Client: How does this antibody Fv sit on its target, a BspA family leucine-rich repeat surface protein?

Target: MKQIIVENKQHLLELLKDENLDLLSLDISKLDDLSEVFKGSKRKNFSGIGTWDTSNVKNMREMFAYAEHFNENIND

Starting design: VH: EVQLVESGGGLIQPGGSLRLSCVVSGFIVSEWWMSWIRQAPGKGLEWVSVIAGKGLTLYADSVKGRFTISRDSSQNTLYLQMNSLRAEDTAVYYCARYVGIFDAWGQGTLVTVSS VL: DIQMTQSPSPLSASVGDRVTITCQASQDIYGALNWYQQKPGKAPKLLIHDASRLQAGVPSRFSGSGSGTDFTFTISSLQPEDIATYYCQQYYQFPLTFGGGTKVEIK

Folding the sequences together gives this model.
């Protein structure tokens, strides 16, 4: 499940350039700053962020700023 | 289809305890950040709590120390344990999924705290 | 904590009117502002995120603008089904906070 150990915020930002990367695969337990990590994201589905070990996180400002929020799970 | 269904509301005396449940379908509750929002009768919306991944839960100051948010993946259910209830906790309680927006909401469950 | 001040509340208007609601943040939140619609007895529904981005399926008569501390929500031509309470909500940082709401009524 957790296959990629994320070493720091810059490493996370590089990985997230792949907007199809399975968020379940990321071990972010070393990080204390998630601010803006999805800023401007075109990612269709944020499933998996609930599994991230966020015990050390102190900053989440604008984590999802200007994310596109596609019509996932909407029956229209 | 995404659905969230709250239950467990009711009438309780001040100082009492209630546990609210939010049964989720259409997604796995443990894979998303989940939140409770409340609305006192005739009043506005107030954010109550979020479970933001593993190991991070946050609370509004008005409920901190009294309320606990949790989830059970095997039941696909979000919970709000409410202790030391006060009259000002009277509200409809909504569960919602959070991703910078509250993109899915339940219908709400009413909690009335009155002597 | 970031306080959100909404005005007017309440608001009475006629069908076809242009309706404008404002929301002021107590500090710079850049564009981190959402607008929700809530009809009586229902859960809120997201209309606009990030100040001006219309959620899919939301009619184009709804719009939003602003940045920093001052934000505006507009219904270009009020329809009977738009009778609701409208809330702004900042997500710049926790705790997440809502404006007090603007109840829109038909004259």
């Amino acid at each position: 499940m957790k296959q990629i150990i994320v070493e720091n915020k810059q490493h996370l930002l590089e990985l997230l350039k792949d907007e199809n990367l399975d968020l379940l695969s990321l071990d972010i337990s070393k990080l204390d700053d998630l601010s803006e990590v999805f800023k401007g994201s075109k990612r269709k589905n944020f499933s998996g962020i609930g599994t991230w070990d966020t015990s050390n996180v102190k900053n989440m400002r604008e984590m999802f700023a200007y994310a596109e929020h596609f019509n996932e799970n909407i029956n229209d | 289809e995404v659905q969230l269904v709250e239950s467990g509301g009711g009438l309780i005396q001040p100082g009492g305890s209630l546990r609210l449940s939010c049964v989720v379908s259409g997604f796995i509750v443990s894979e998303w950040w989940m939140s409770w929002i409340r609305q006192a009768p005739g009043k506005g919306l107030e954010w109550v709590s979020v479970i933001a991944g593993k190991g991070l839960t946050l609370y509004a100051d008005s409920v901190k120390g009294r309320f606990t948010i949790s989830r059970d993946s095997s039941q696909n259910t979000l919970y709000l344990q409410m202790n030391s209830l006060r009259a000002e906790d009277t509200a409809v309680y909504y569960c919602a999924r959070y991703v910078g927006i509250f993109d899915a909401w339940g219908q709400g469950t009413l909690v009335t705290v009155s002597s | 904590d970031i306080q959100m001040t909404q005005s007017p509340s309440p608001l009475s208007a006629s069908v076809g009117d242009r309706v404008t609601i404002t929301c002021q943040a107590s500090q710079d939140i850049y564009g981190a502002l959402n607008w929700y619609q809530q009809k009586p007895g229902k859960a809120p529904k997201l209309l606009i995120h990030d100040a001006s981005r219309l959620q899919a399926g939301v009619p184009s008569r709804f719009s939003g603008s602003g940045s920093g501390t001052d934000f505006t929500f507009t219904i270009s031509s009020l329809q009977p089904e738009d009778i609701a309470t409208y809330y702004c909500q900042q997500y710049y940082q926790f705790p997440l906070t809502f404006g007090g709401g603007t109840k829109v009524e038909i004259k």

Consultant: All structures and binding effects here are computed, not measured. Numbering is sequential along each chain, and binder residues are marked VH or VL.

VH Glu31 and Lys54 form backbone hydrogen bonds along the target stretch from Gly48 to Ser55. VH Trp33, Leu56 and Val99 cover a hydrophobic patch that includes target Phe46, Ile49, Met60, Met63 and Phe64. VL meets target Arg61, Glu62, Ala65, Tyr66 and His69.

Client: What happens with VH G53Y + L56N?

Consultant: VH Gly53 lightly brushes target Ile49, Gly50, Trp52 and Thr54, while VH Leu56 rests against target Thr54, Val57 and Met60. The modelled interface deteriorates sharply, leaving no reliable pose. Tyrosine may crowd the loop, and asparagine may suit the nonpolar surface poorly. The starting design remains the parent sequence, the best so far, on which new candidates are built.

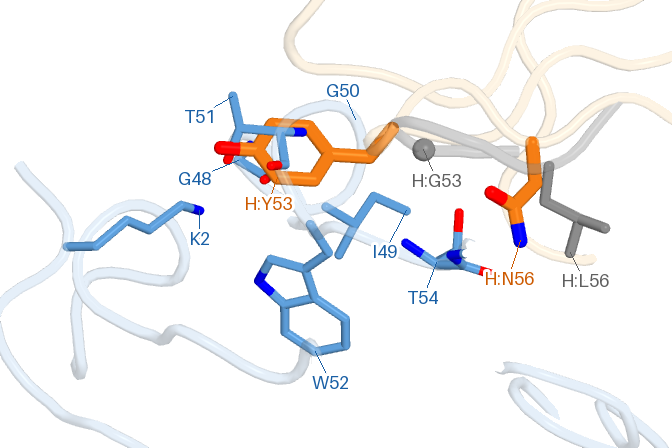
VH G53Y + L56N on the parent's pose near target Gly48 to Thr51, Trp52 and Thr54, with old side chains gray, new ones orange and target residues blue. Each close-up shows one of several predicted models, with close polar atoms joined by dashes; only those that persist from model to model count as bonds in the text.

Client: And VH G100M + VL Y30G?

Consultant: VH Gly100 grazes target Phe64, and VL Tyr30 grazes target Glu62. This candidate comes out far behind in the prediction. The methionine lies against target Phe64 and the new glycine skims target Tyr66, but packing is lost between VL His49 and target His69, and between VL Tyr92 and target Arg61. The added bulk may displace neighbouring contacts.

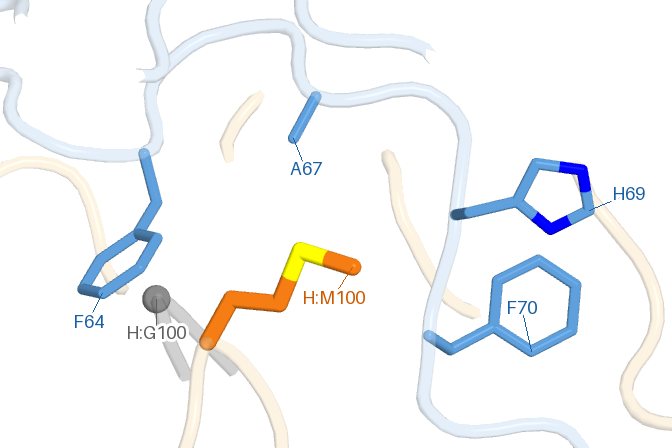
VH G100M beside target Phe64, Ala67, His69 and Phe70.

Client: How about VH K54L + L56D?

Consultant: VH Lys54 leans on target Thr51 and bonds to the backbone of target Trp52, Thr54 and Ser55; VH Leu56 covers target Thr54, Val57 and Met60. The modelled interaction gets much weaker, with no dependable placement. Burying aspartate's charge against a hydrophobic surface is one plausible cost.

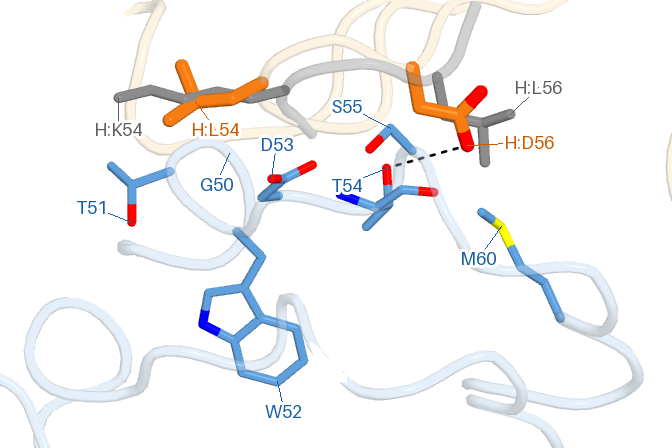
VH K54L + L56D near target Thr51, Trp52, Thr54 and Met60.

Client: What does VH W33M + L56S do?

Consultant: VH Trp33 hydrogen-bonds to the backbone of target Ile49 and contacts target Ile49, Met60 and Met63, sharing Met60 with VH Leu56. The pair is predicted to be very harmful, and no clear pose emerges. Shrinking both side chains probably leaves the patch poorly covered.

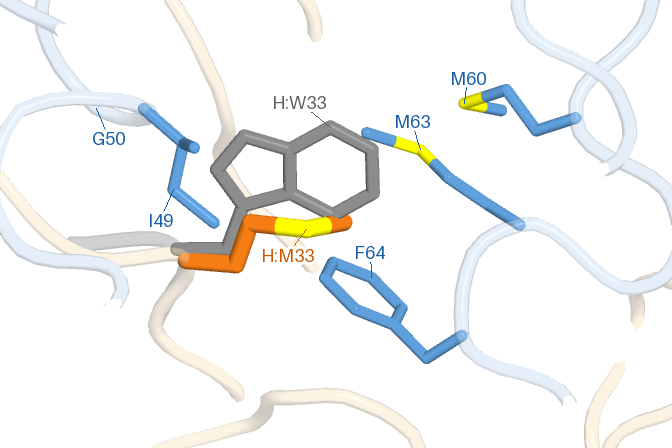
VH W33M on the parent's pose, with target Ile49, Met60 and Met63.

Client: What about VH R97K + VL D50Y?

Consultant: VH Arg97 only just reaches target Asn73, whereas VL Asp50 sits against target Tyr66 and bonds to its backbone. The modelled interface deteriorates badly, and the pose becomes uncertain. Tyrosine probably cannot reproduce aspartate's short-range hydrogen bond, though the VH substitution may contribute.

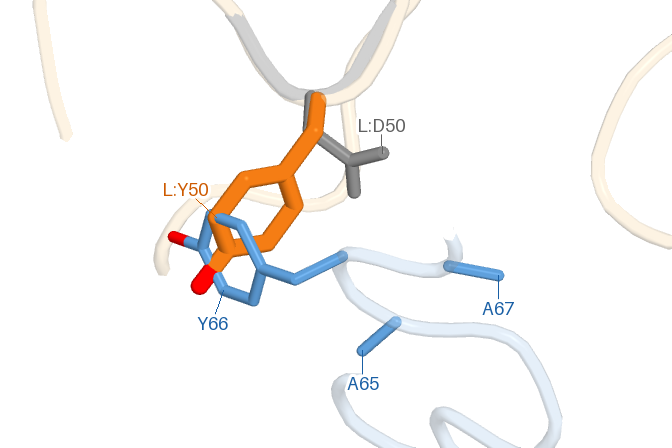
VL D50Y on the parent's pose, with target Ala65, Tyr66 and Ala67.

Client: And VH Y98N + VL Y92A?

Consultant: VH Tyr98 brushes target Phe64. VL Tyr92 lies against target Arg61 and Glu62, with a backbone hydrogen bond to the latter. The candidate falls far behind in the prediction and finds no convincing pose. Removing two aromatic rings may cost both packing and loop support.

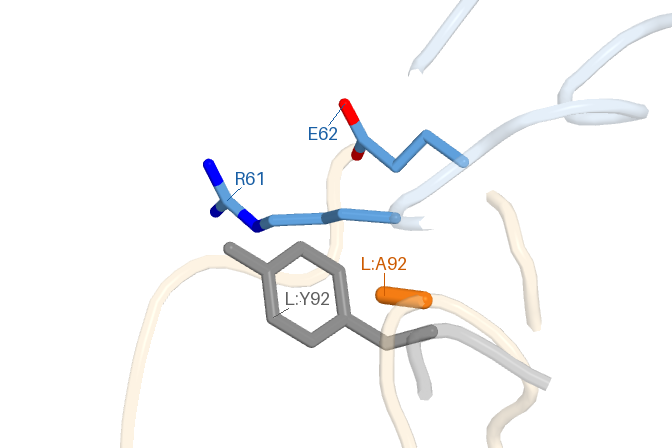
VL Y92A beside target Arg61 and Glu62.

Client: How does VH I101N + VL H49Q fare?

Consultant: Both original residues press against target His69. The modelled interaction gets far weaker. Neither replacement keeps a steady contact, and the pose shifts: VH Glu31 leaves target Leu24, VH Val99 leaves target Phe64, and VL Asp50 loses its bond to target Tyr66. This suggests that packing around target His69 helps orient the antibody.

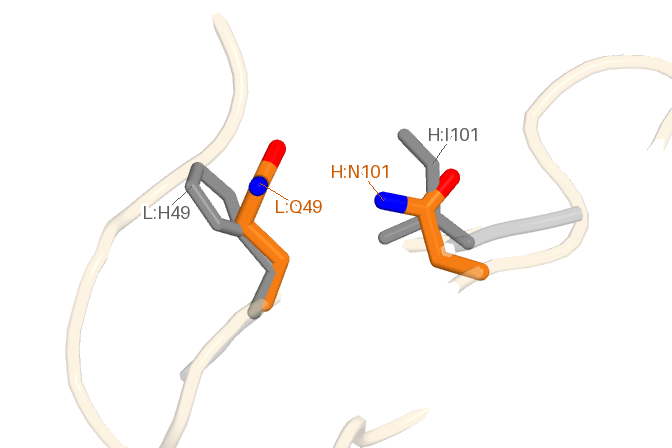
VH I101N + VL H49Q, with the old binder laid onto the new pose.

Client: What of VL Y92I + F94Y?

Consultant: VL Tyr92 contacts target Arg61 and Glu62, and VL Phe94 rests on target Met60. Together the substitutions are predicted to be very harmful, giving no trustworthy pose. A hydroxyl may be unwelcome beside the methionine, or branched isoleucine may disturb the loop.

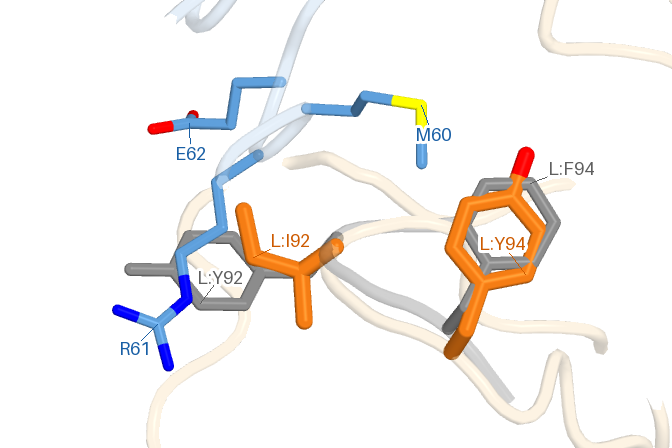
VL Y92I + F94Y on the parent's pose, with target Met60, Arg61 and Glu62.

Client: And VH L56K + VL G31I?

Consultant: VH Leu56 covers target Thr54, Val57 and Met60, while VL Gly31 skims target Tyr66. The modelled interface deteriorates severely, with no settled pose. Every polar or charged replacement of VH Leu56 accompanies a large loss, suggesting a need for nonpolar packing, although each comes with a second substitution.

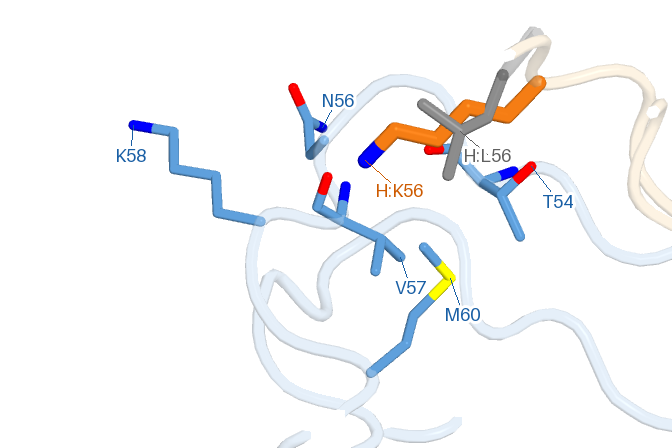
VH L56K on the parent's pose, with target Thr54, Val57, Lys58 and Met60.

Client: What happens with VH I101T + VL Y92E?

Consultant: VH Ile101 touches target His69, and VL Tyr92 meets target Arg61 and Glu62. The pair is predicted to be harmless but no real gain, so the parent sequence stays. Threonine keeps the His69 contact. Glutamate forms a salt bridge with target Arg61 but sits near the like charge of target Glu62, so attraction and repulsion may cancel.

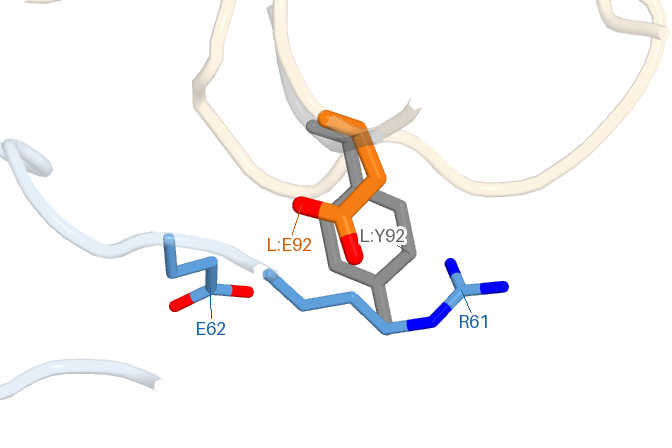
VL Y92E beside target Arg61 and Glu62.

Client: How about VL Y30R?

Consultant: VL Tyr30 makes only glancing contact with target Glu62. The modelled interaction gets stronger. Arginine lies against target Glu62 and forms salt bridges with it and target Glu36, which apparently outweighs having target Lys39 nearby. This candidate becomes the parent sequence.

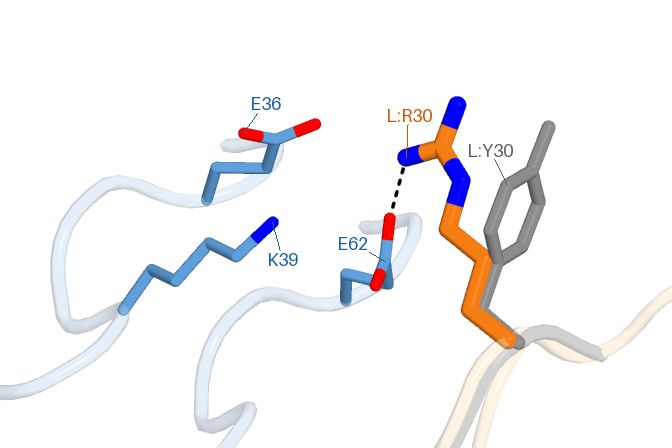
VL Y30R among target Glu36, Lys39 and Glu62.

Client: What does VH W33Q do?

Consultant: In this parent, VH Trp33 covers target Ile49, Met60, Met63 and Phe64 and bonds to the Ile49 backbone. The candidate comes out far behind in the prediction, without a reliable pose. Glutamine can form hydrogen bonds, but presumably cannot replace a broad hydrophobic ring.

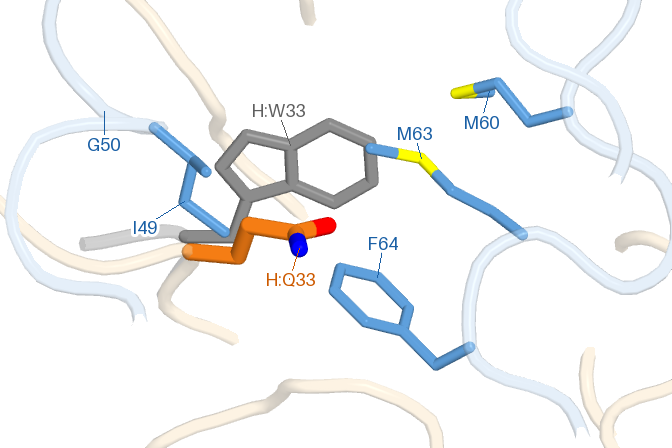
VH W33Q on the parent's pose, with target Ile49, Met60, Met63 and Phe64.

Client: And VH G53N?

Consultant: VH Gly53 lightly touches target Ile49, Gly50, Trp52 and Thr54. Replacing it is predicted to be very harmful, and no clear placement remains. As with tyrosine here, there may be no room for a side chain, or the loop may need glycine's backbone flexibility.

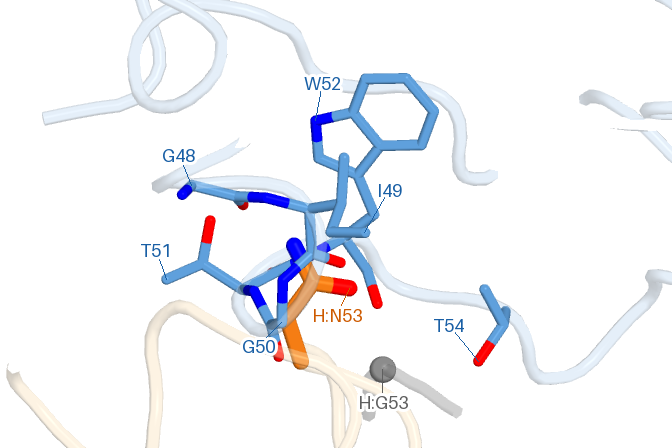
VH G53N on the parent's pose, with target Ile49, Gly50, Trp52 and Thr54.

Client: What about VH W33F + V99I?

Consultant: VH Trp33 spans the hydrophobic patch and bonds to target Ile49, while VH Val99 meets target Phe46, Phe64 and His69. The modelled interface improves, and both substitutions join the parent sequence. Phenylalanine gives up the hydrogen bond but contacts target Ile49, Gly50, Met63 and Phe64. Isoleucine keeps valine's partners, and VH Ala52 now reaches target Met60. Aromatic packing seems to matter more than that bond, though neither substitution can take the credit alone.

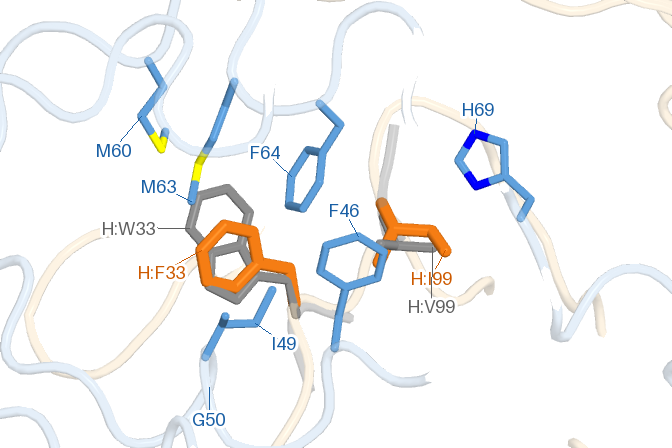
VH W33F + V99I with target Phe46, Ile49, Met63, Phe64 and His69.

Client: How does VH I99Y + VL Y91K fare?

Consultant: VH Ile99 contacts target Phe46, Phe64 and His69, and VL Tyr91 rests on target Ala65. The candidate comes out about level in the prediction and is not kept. Tyrosine retains isoleucine's partners, while lysine leaves target Ala65 and merely brushes target Phe64. New contacts, VH Glu1 with target Asn75 and VH Phe33 with target Met60, may offset that loss.

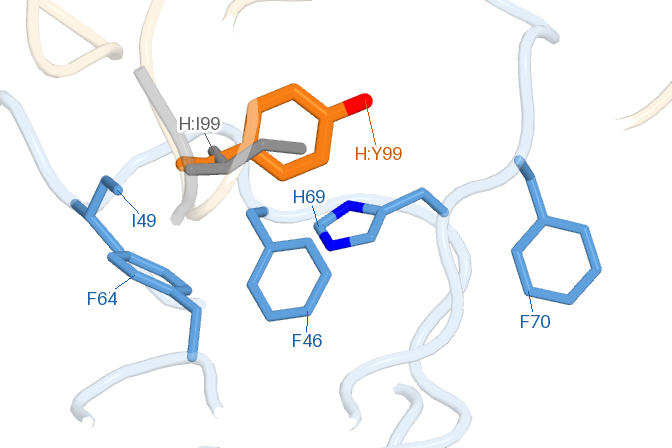
VH I99Y beside target Phe46, Phe64 and His69.

Client: And VL Y91H + Q93E?

Consultant: VL Tyr91 sits on target Ala65, and VL Gln93 touches and hydrogen-bonds to target Arg61. The pair is predicted to be helpful and enters the parent sequence. Histidine keeps the Ala65 contact, and glutamate forms a salt bridge with target Arg61. VL Asp50 gains packing against target Ala65, while VL Arg30 loses its packing against target Glu62 but keeps the salt bridge. The new charge pair is a plausible cause, though histidine may contribute.

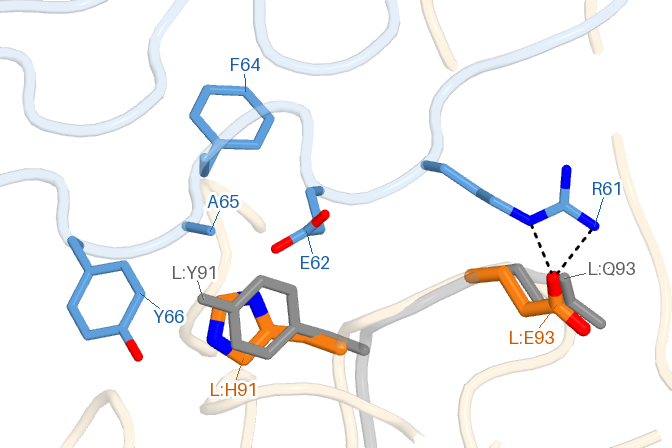
VL Y91H + Q93E near target Arg61, Glu62 and Ala65.

Client: What happens with VH F33V + K54M?

Consultant: VH Phe33 covers target Ile49, Gly50, Met63 and Phe64; VH Lys54 touches target Thr51 and bonds to target Trp52, Thr54 and Ser55. The modelled interaction gets much weaker. Valine reaches only target Ile49. Methionine lies against target Thr51 and Trp52 but keeps only the Trp52 backbone bond, and VH Ser30 loses its backbone bond to target Thr51. Thinner packing and fewer hydrogen bonds probably both count.

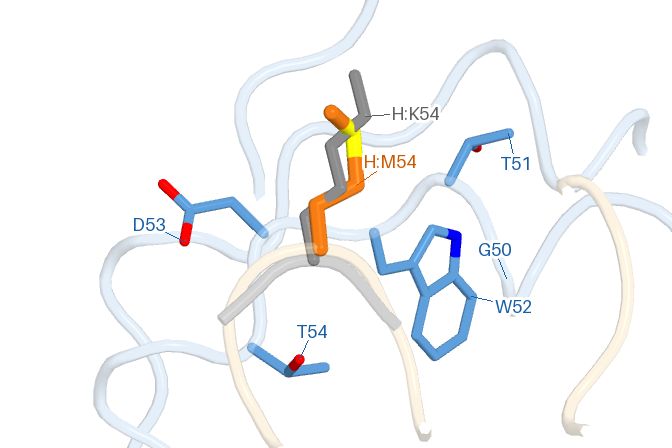
VH K54M beside target Thr51, Trp52 and Thr54.

Client: Which design is best overall?

Consultant: The one carrying VH W33F + V99I and VL Y30R + Y91H + Q93E. It comes out far ahead of the start in the prediction, with a confidently modelled interface.

Final design: VH: EVQLVESGGGLIQPGGSLRLSCVVSGFIVSEWFMSWIRQAPGKGLEWVSVIAGKGLTLYADSVKGRFTISRDSSQNTLYLQMNSLRAEDTAVYYCARYIGIFDAWGQGTLVTVSS VL: DIQMTQSPSPLSASVGDRVTITCQASQDIRGALNWYQQKPGKAPKLLIHDASRLQAGVPSRFSGSGSGTDFTFTISSLQPEDIATYYCQQHYEFPLTFGGGTKVEIK

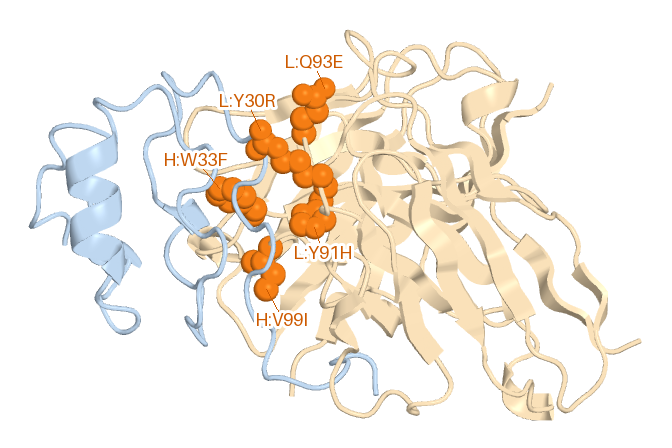
The whole final complex, with the target pale blue, the binder pale orange and side chains that differ from the start as orange spheres.

Client: So what does this target want from a binder?

Consultant: The predictions favor a hydrophobic centre: an aromatic ring at VH 33 over target Ile49, Met63 and Phe64, leucine at VH 56 and phenylalanine at VL 94 against target Met60, and a largely nonpolar side chain such as isoleucine at VH 99. They also favor glycine at VH 53, intact backbone bonds from VH 31 and 54, packing from VH 101 and VL 49 around target His69, and VL Asp50 at target Tyr66.

At the charged edge, they favor complementary partners: arginine at VL 30 for target Glu36 and Glu62, and glutamate at VL 93 for target Arg61, alongside histidine at VL 91 on target Ala65.

They disfavor nonaromatic residues at VH 33, added bulk at VH 53, polar or charged residues at VH 56, and loss of contact with target His69. The evidence is most direct for VL 30, VH 33 and VH 53, where single substitutions isolate the predicted effect; the rest is inferred from paired substitutions and modelled contacts.